The binder covers a patch of a bacterial 2Fe-2S ferredoxin where a strongly acidic helix lies beside a loop bearing nonpolar side chains.

Target sequence: MPKITFANWGVTVEVKPGTSILDAAEQAEAQGVKMGHVCGGVCACSTCHCYVKVGFDSLEEASDREEDILDKAFDVKPMSRLGCQAEVGNKDLVVEVSEESLQAWYDEHPEERRAAEARGER

Starting 78-residue minibinder: GREMERVMKRLEKRFGRKASKRLRLVMRWALREGMSYEEALRELIKFLDAIGKIRIEEVSEEDRELLRELVIVYYRAN

Here is the predicted structure of the unmutated complex.
């Protein structure tokens, strides 16, 4: 089974081919992975914005809708994808969750934001 | 503009529509980073090589000139 490593936290998950990066992040939430998804993963926002650092070319090309959303994303880079739209194939991925996405996650989890602030991490 | 449309059609013919659309995102990134014309051109080539559309050591003069036209159109418009 392919592996997705979330470089921000060094967390690796094994998932079935066809699993989105967002779904993998949600499976790894208990391990500390945080990926925003304000629109619920329907390709209507950029809060699942991430960078596919390894394995980018193994993914199906982004749709026109994804590209249009990424055009408005904060801090877009050549390997930017929306985590809800990028589905793992048969190759391992290394993914970095964008600061935009991390901020969106904390906005949806205020207790976790307060705890992180108390620890000096946010 | 009409110049951007002409360049994009040529890119689509050469590299395919989806790869060519992504080149716009690469150009937006290059502009934000304050890259020179030559740095931006290099990054376009590196990206196309990374996705298997060209080989960095075998870039034809025709391909290089087409990519340079994209850089010029973006830098002139922005």
């Amino acid at each position: 089974m392919p592996k997705i490593t979330f470089a921000n936290w060094g967390v690796t998950v094994e998932v079935k081919p066809g699993t989105s990066i967002l779904d993998a992040a949600e499976q790894a939430e208990a391990q500390g992975v945080k990926m925003g998804h304000v629109c619920g993963g329907v390709c209507a926002c950029s809060t699942c914005h991430c960078y596919v650092k390894v394995g980018f070319d193994s993914l199906e090309e982004a749709s026109d809708r994804e590209e249009d959303i990424l055009d408005k994303a904060f801090d877009v880079k050549p390997m930017s994808r929306l985590g809800c739209q990028a589905e793992v194939g048969n190759k391992d991925l290394v993914v970095e969750v964008s600061e935009e996405s991390l901020q969106a996650w904390y906005d949806e989890h205020p207790e976790e934001r307060r705890a992180a602030e108390a620890r000096g991490e946010r | 503009g009409r110049e951007m449309e002409r360049v994009m059609k040529r890119l689509e013919k050469r590299f395919g529509r989806k790869a060519s659309k992504r080149l716009r995102l690469v150009m937006r990134w290059a502009l934000r980073e304050g890259m020179s014309y030559e740095e931006a051109l290099r990054e376009l080539i590196k990206f196309l090589d990374a996705i298997g559309k060209i080989r960095i050591e075998e870039v034809s003069e025709e391909d290089r000139e087409l990519l340079r036209e994209l850089v010029i159109v973006y830098y002139r418009a922005n």

All structures and binding outcomes here come from computational prediction rather than measurement.

On binder helix 2, R17, K21, R22, R28 and R32 form salt bridges with the target's acidic residues, while L25, V26 and W29 rest against target L70 and the V76–P78 loop segment. From binder helix 3, F47 and I51 meet target F56. Each round makes substitutions in the parent, the best binder design so far.

## Round 1

The binder is altered by K18→R/R22→K, and its predicted grip is greatly loosened. Parent R22 pairs with target E67 and hydrogen-bonds to the backbone of target P78 and S80, whereas the variant cannot be placed reliably. Both substitutions preserve charge, suggesting that side-chain geometry also matters. Neither is kept.

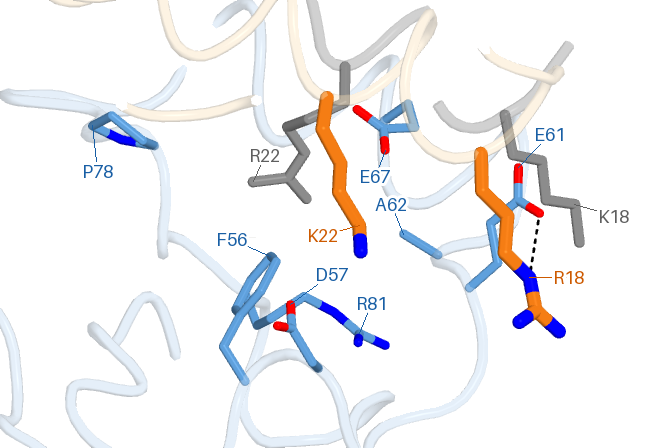
R22→K/K18→R near target E61, E67 and P78, with old side chains gray, new ones orange and target residues blue. The close-ups each come from a single predicted structure, whose polar contacts are dashed; the discussion ignores those that don't recur across predictions.

## Round 2

A19→M/R22→Q/V26→L sharply weakens predicted binding and is discarded. No dependable complex emerges. Glutamine cannot form the salt bridge to target E67, and leucine may crowd target P78, against which binder V26 sits.

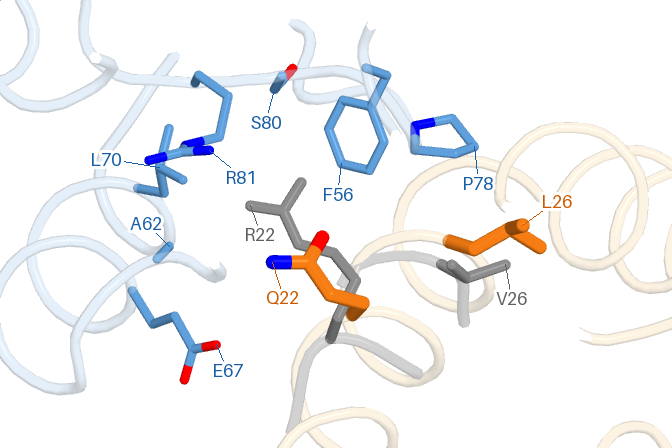
R22→Q/V26→L with target E67, P78 and S80.

## Round 3

For A19→E/R22→V/R32→Y, the computed verdict is strongly unfavorable, and the parent stands. The arginines paired with target E67 and D75 disappear together, and an acid arrives near target E61. Any of these could explain the variant's uncertain placement.

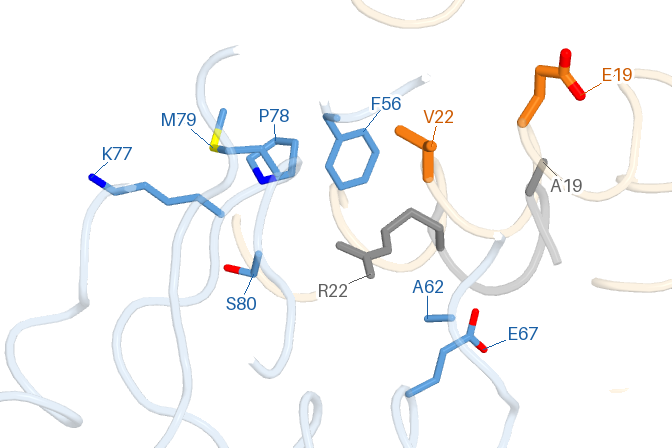
R22→V/A19→E with target A62, E67 and P78.

## Round 4

With L25→N/A50→E/I51→R swapped in, the design is predicted to bind far more weakly and is dropped. Parent L25 lies against target L70 and V76, and binder I51 against target F56. Polar replacements probably suit these nonpolar partners poorly, and no clear binding mode remains.

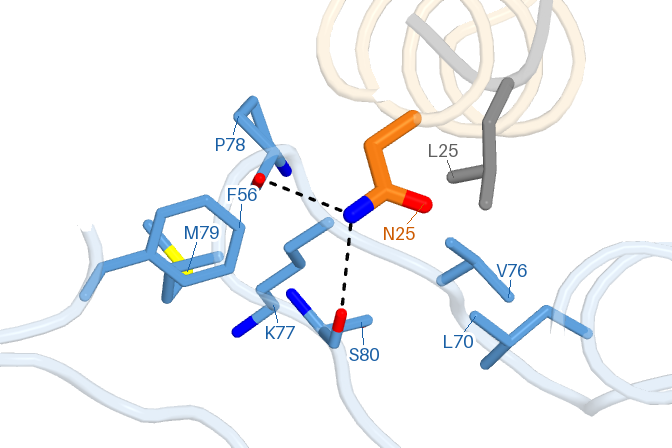
L25→N with target L70 and V76.

## Round 5

The binder receives R17→L/K53→S, which loosens its modelled grip and is not retained. Binder L17 only grazes target D64, where arginine forms a salt bridge, and binder S53 loses lysine's marginal contact with target E61. The missing polar interaction with D64 seems the likelier cause, though it is not tested alone.

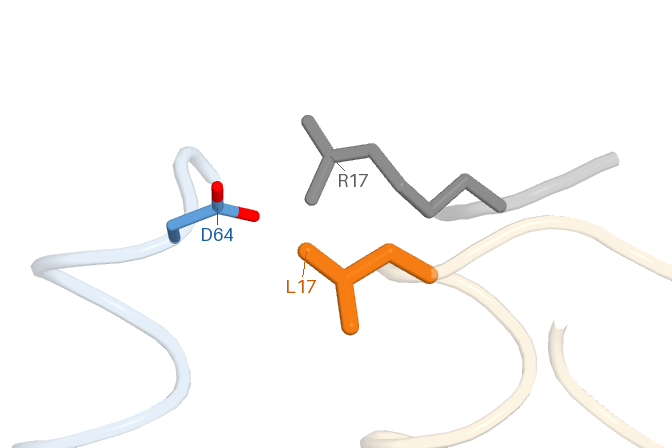
R17→L with target D64.

## Round 6

R22→Y/R28→Q/R32→E greatly weakens computed binding, so the parent is kept. Salt bridges to target E67, D71 and D75 are all forfeited, and the binder's position becomes uncertain. The new glutamate may also repel target D75.

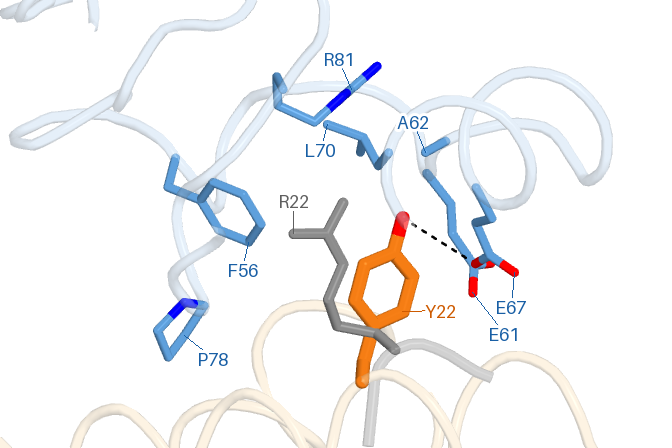
R22→Y with target E67, P78 and R81.

## Round 7

For K21→R/R22→P/F47→T, the predicted verdict is very unfavorable, and the set is rejected. The variant has no well-defined placement. Proline removes the side chain paired with target E67 and may distort binder helix 2, while threonine offers less surface than phenylalanine to target F56, P78 and M79.

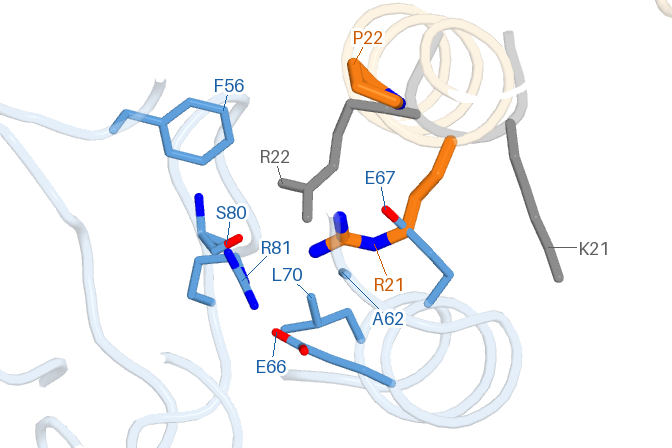
R22→P/K21→R, overlaid on the parent's pose, with target E66, E67 and S80.

## Round 8

Swapping in R17→K/R22→Q/R28→K yields a much weaker predicted binder, which is set aside. The lysines could in principle still pair with target D64 and D71, so suspicion falls on the loss of binder R22. Without a trustworthy complex, this remains an inference.

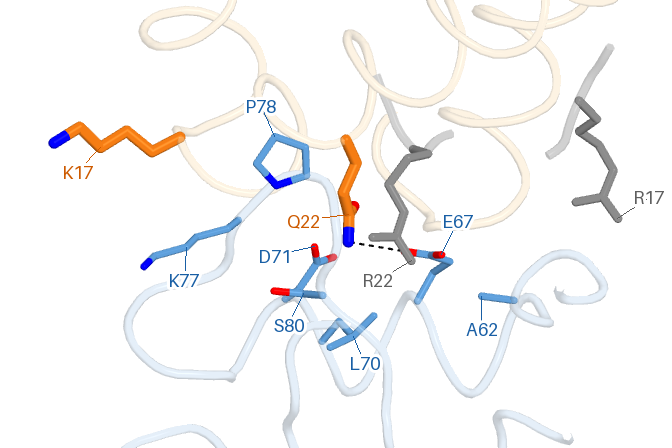
R22→Q/R17→K with target E67, P78 and S80.

## Round 9

The binder is altered by A19→Y/R22→Y. Its expected grip is severely loosened, and the parent stays. Bulky rings replace an alanine at the edge of target E61 and the arginine that links target E67 to the nearby backbone. Crowding or lost bonds could explain why no convincing arrangement is found.

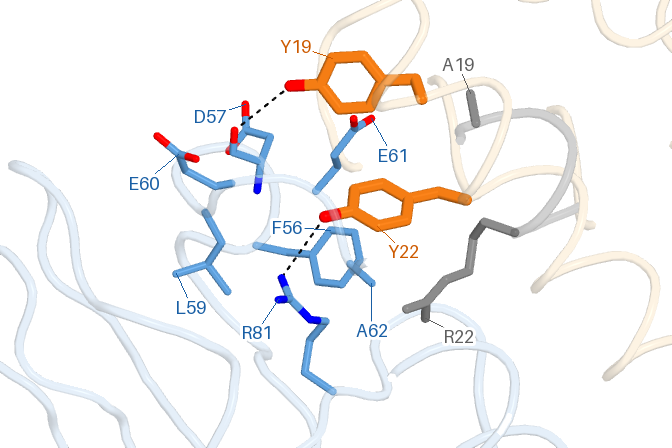
R22→Y/A19→Y with target F56, E61 and R81.

## Round 10

R28→K/W29→V markedly weakens predicted binding and is not carried forward. Parent R28 engages target D71 and V76, and binder W29 covers target K77 and P78. The variant's contacts are unresolved, but lysine keeps the charge, whereas valine plausibly cannot replace a broad aromatic face.

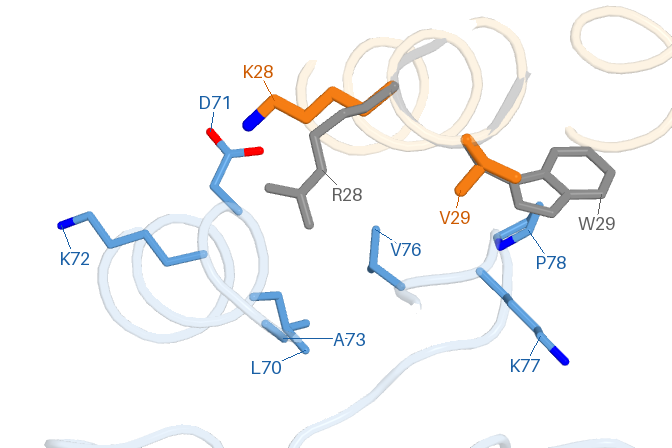
R28→K/W29→V, overlaid on the parent's pose, with target D71, K77 and P78.

## Round 11

For K18→F/A19→G/L25→S, the modelled verdict is strongly unfavorable, leaving the parent in place. The binder no longer docks consistently. Serine probably leaves target L70 and V76 poorly covered, glycine may destabilize the binder helix, and phenylalanine removes a positive charge beside target E61.

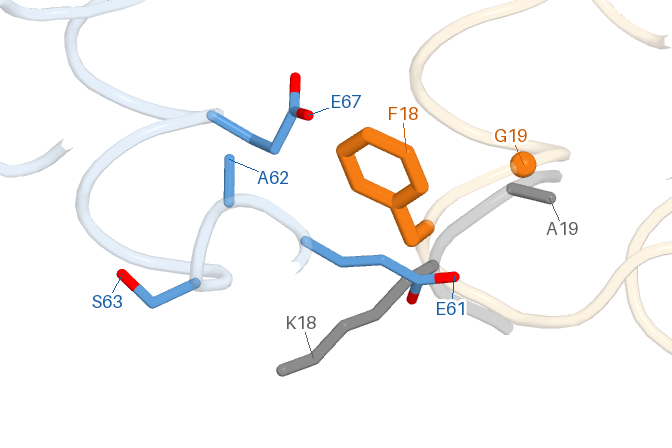
K18→F/A19→G with target E61, A62 and S63.

## Round 12

With L25→I/R28→K swapped in, the design is predicted to bind more strongly and becomes the parent. Binder I25 retains contact with target L70 and V76 and also reaches K77. Binder K28 keeps the salt bridge and backbone hydrogen bond to target D71 but leaves V76, while binder K21 loses its bridge to target D64.

A better fit of isoleucine may outweigh these losses, although the substitutions are not separated. Since lysine is acceptable here, W29→V is the likelier source of the decline in round 10.

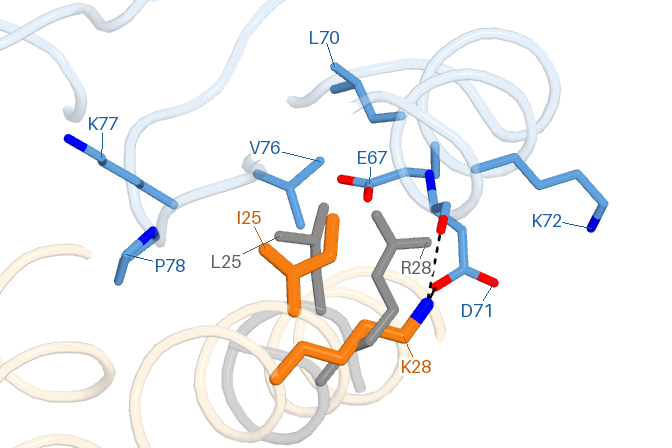
L25→I/R28→K with target L70, D71, V76 and K77.

## Round 13

The new parent is altered by R17→Y/K21→E/R32→I. Its computed grip is greatly loosened, and the variant is discarded. Salt bridges to target D64, D68 and D75 are removed, and no reliable complex remains. Repulsion between binder E21 and the acidic target helix may add to the cost.

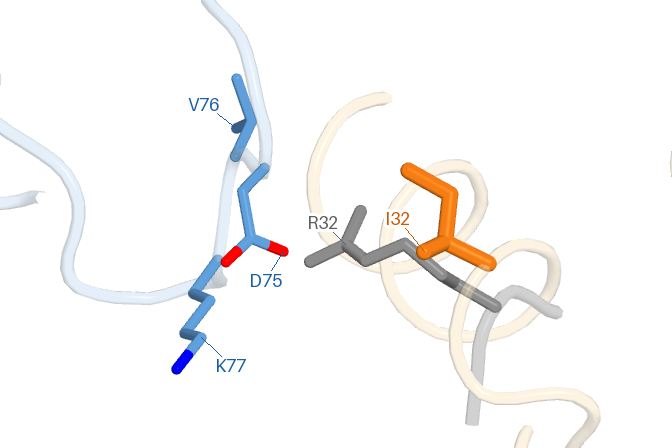
R32→I with target D75, V76 and K77.

## Round 14

K21→L/A50→V/Y75→F has little effect on predicted binding, so the parent is retained. Binder L21 trades the salt bridge to target D68 for packing against D64 and E67, and binder K18 gains a hydrogen bond to the backbone of target A62, which may compensate. Binder V50 only brushes target D57 and M79, and binder position 75 makes no persistent contact before or after.

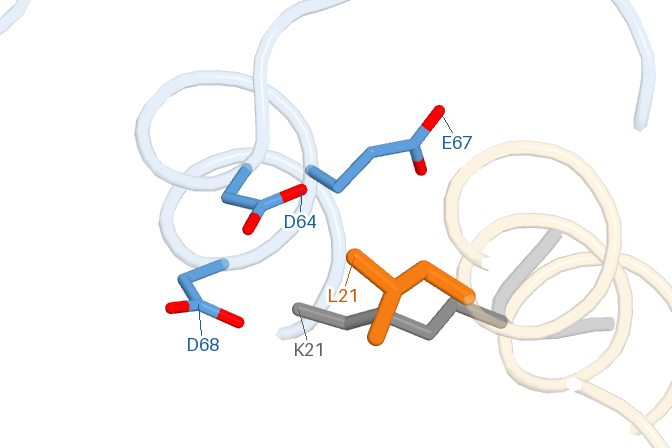
K21→L with target D64, E67 and D68.

## Round 15

For R17→H/W29→Y/F47→Y, the predicted verdict is favorable, and all three are carried forward. Binder H17 replaces the salt bridge to target D64 with a hydrogen bond and packing, suggesting that a polar partner suffices there. Binder Y29 still covers target K77 and P78, and binder Y47 adds target M79 to the parent's contacts with F56 and P78. Binder K21 and K28 also settle against target D64 and V76, respectively. The gain belongs to the set as a whole.

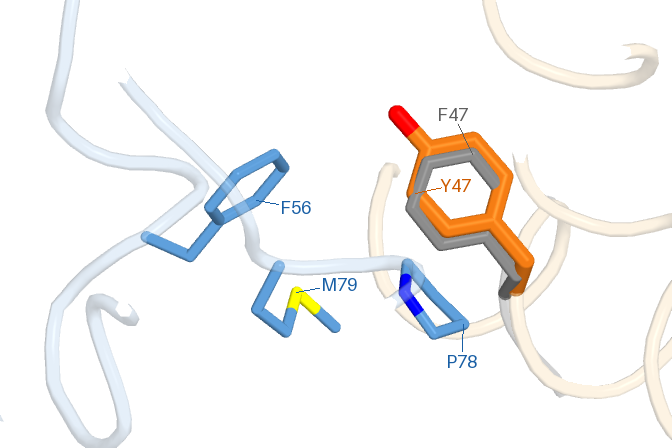
F47→Y with target F56, P78 and M79.

## Round 16

Swapping in R22→K/I51→S gives a far weaker modelled binder, which is rejected. Its placement is uncertain, as in round 1. Lysine probably cannot reproduce arginine's simultaneous bonds to target E67, P78 and S80, and serine offers little nonpolar surface to target F56.

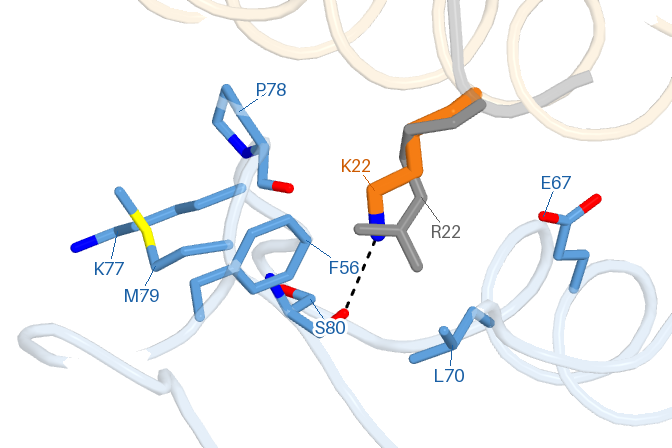
R22→K with target E67, P78 and S80.

## Round 17

The binder is altered by I25→V/K28→H/Y29→F. Its predicted grip is greatly loosened, and the parent stands. Valine may fall short of target L70 and V76, mostly neutral histidine is a poorer salt-bridge partner for target D71, and phenylalanine lacks tyrosine's hydroxyl. With no credible complex to inspect, the contacts do not identify the cause.

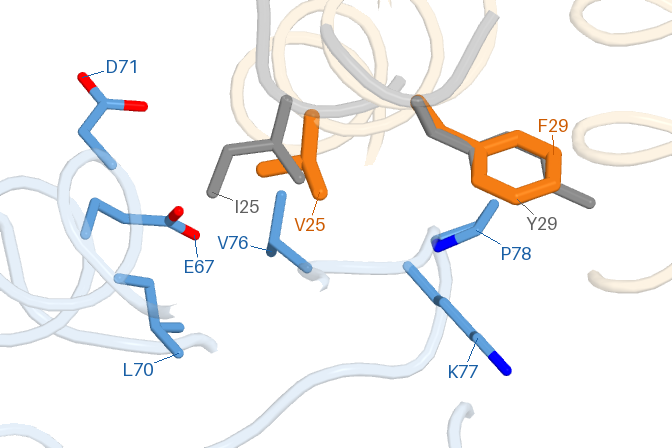
I25→V/Y29→F with target L70, V76, K77 and P78.

## Round 18

K21→R/A50→V/I51→V improves predicted binding and is adopted. Binder R21 bridges both target D64 and D68, where the parent's lysine bridges only D68. Binder V50 turns a glancing contact with target M79 into packing, and binder V51 stays against target F56. Together these changes apparently outweigh the packing lost between binder R22, K28 and Y47 and target E67, V76 and P78, respectively.

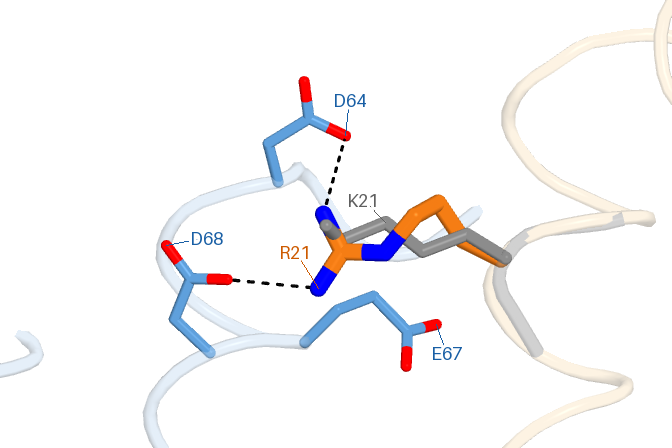
K21→R with target D64, E67 and D68.

## The resulting design

The best design comes from round 18 and is predicted to bind far better than the start, with a confidently modelled interface. It carries R17→H/K21→R/L25→I/R28→K/W29→Y/F47→Y/A50→V/I51→V.

Final sequence: GREMERVMKRLEKRFGHKASRRLRIVMKYALREGMSYEEALRELIKYLDVVGKIRIEEVSEEDRELLRELVIVYYRAN

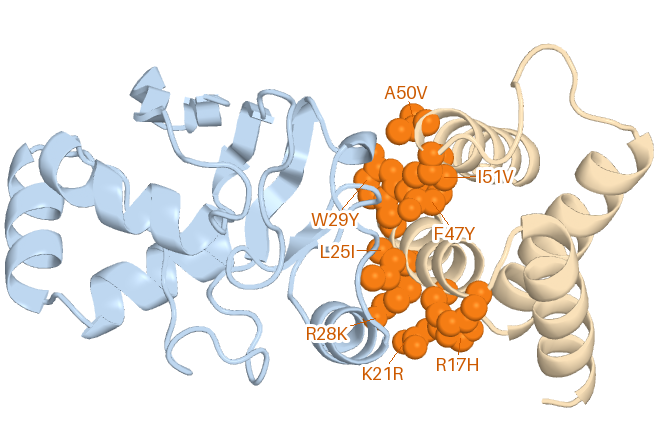
The whole final complex, with the target pale blue, the binder pale orange and side chains that differ from the start as orange spheres.

## What the predictions favor

The predictions favor a binder helix that follows the target's acidic residues with complementary side chains: binder R21 for target D64 and D68, K28 for target D71, R32 for target D75, and a hydrogen-bonding residue at position 17 for target D64. Binder R22, which ties target E67 to the backbone of P78 and S80, appears especially important. Every variant lacking it fares far worse, although each also carries other substitutions.

Alongside these polar contacts, the models favor isoleucine or leucine at binder position 25 against target L70 and V76, with binder V26 and a tyrosine or tryptophan at position 29 over target P78. On binder helix 3, an aromatic residue at 47 and compact nonpolar residues at 50 and 51 cover target F56 and M79. The predictions argue against replacing binder R22, even with lysine, against facing the target's acids with more acids, and against small polar side chains at binder positions 25, 47 and 51.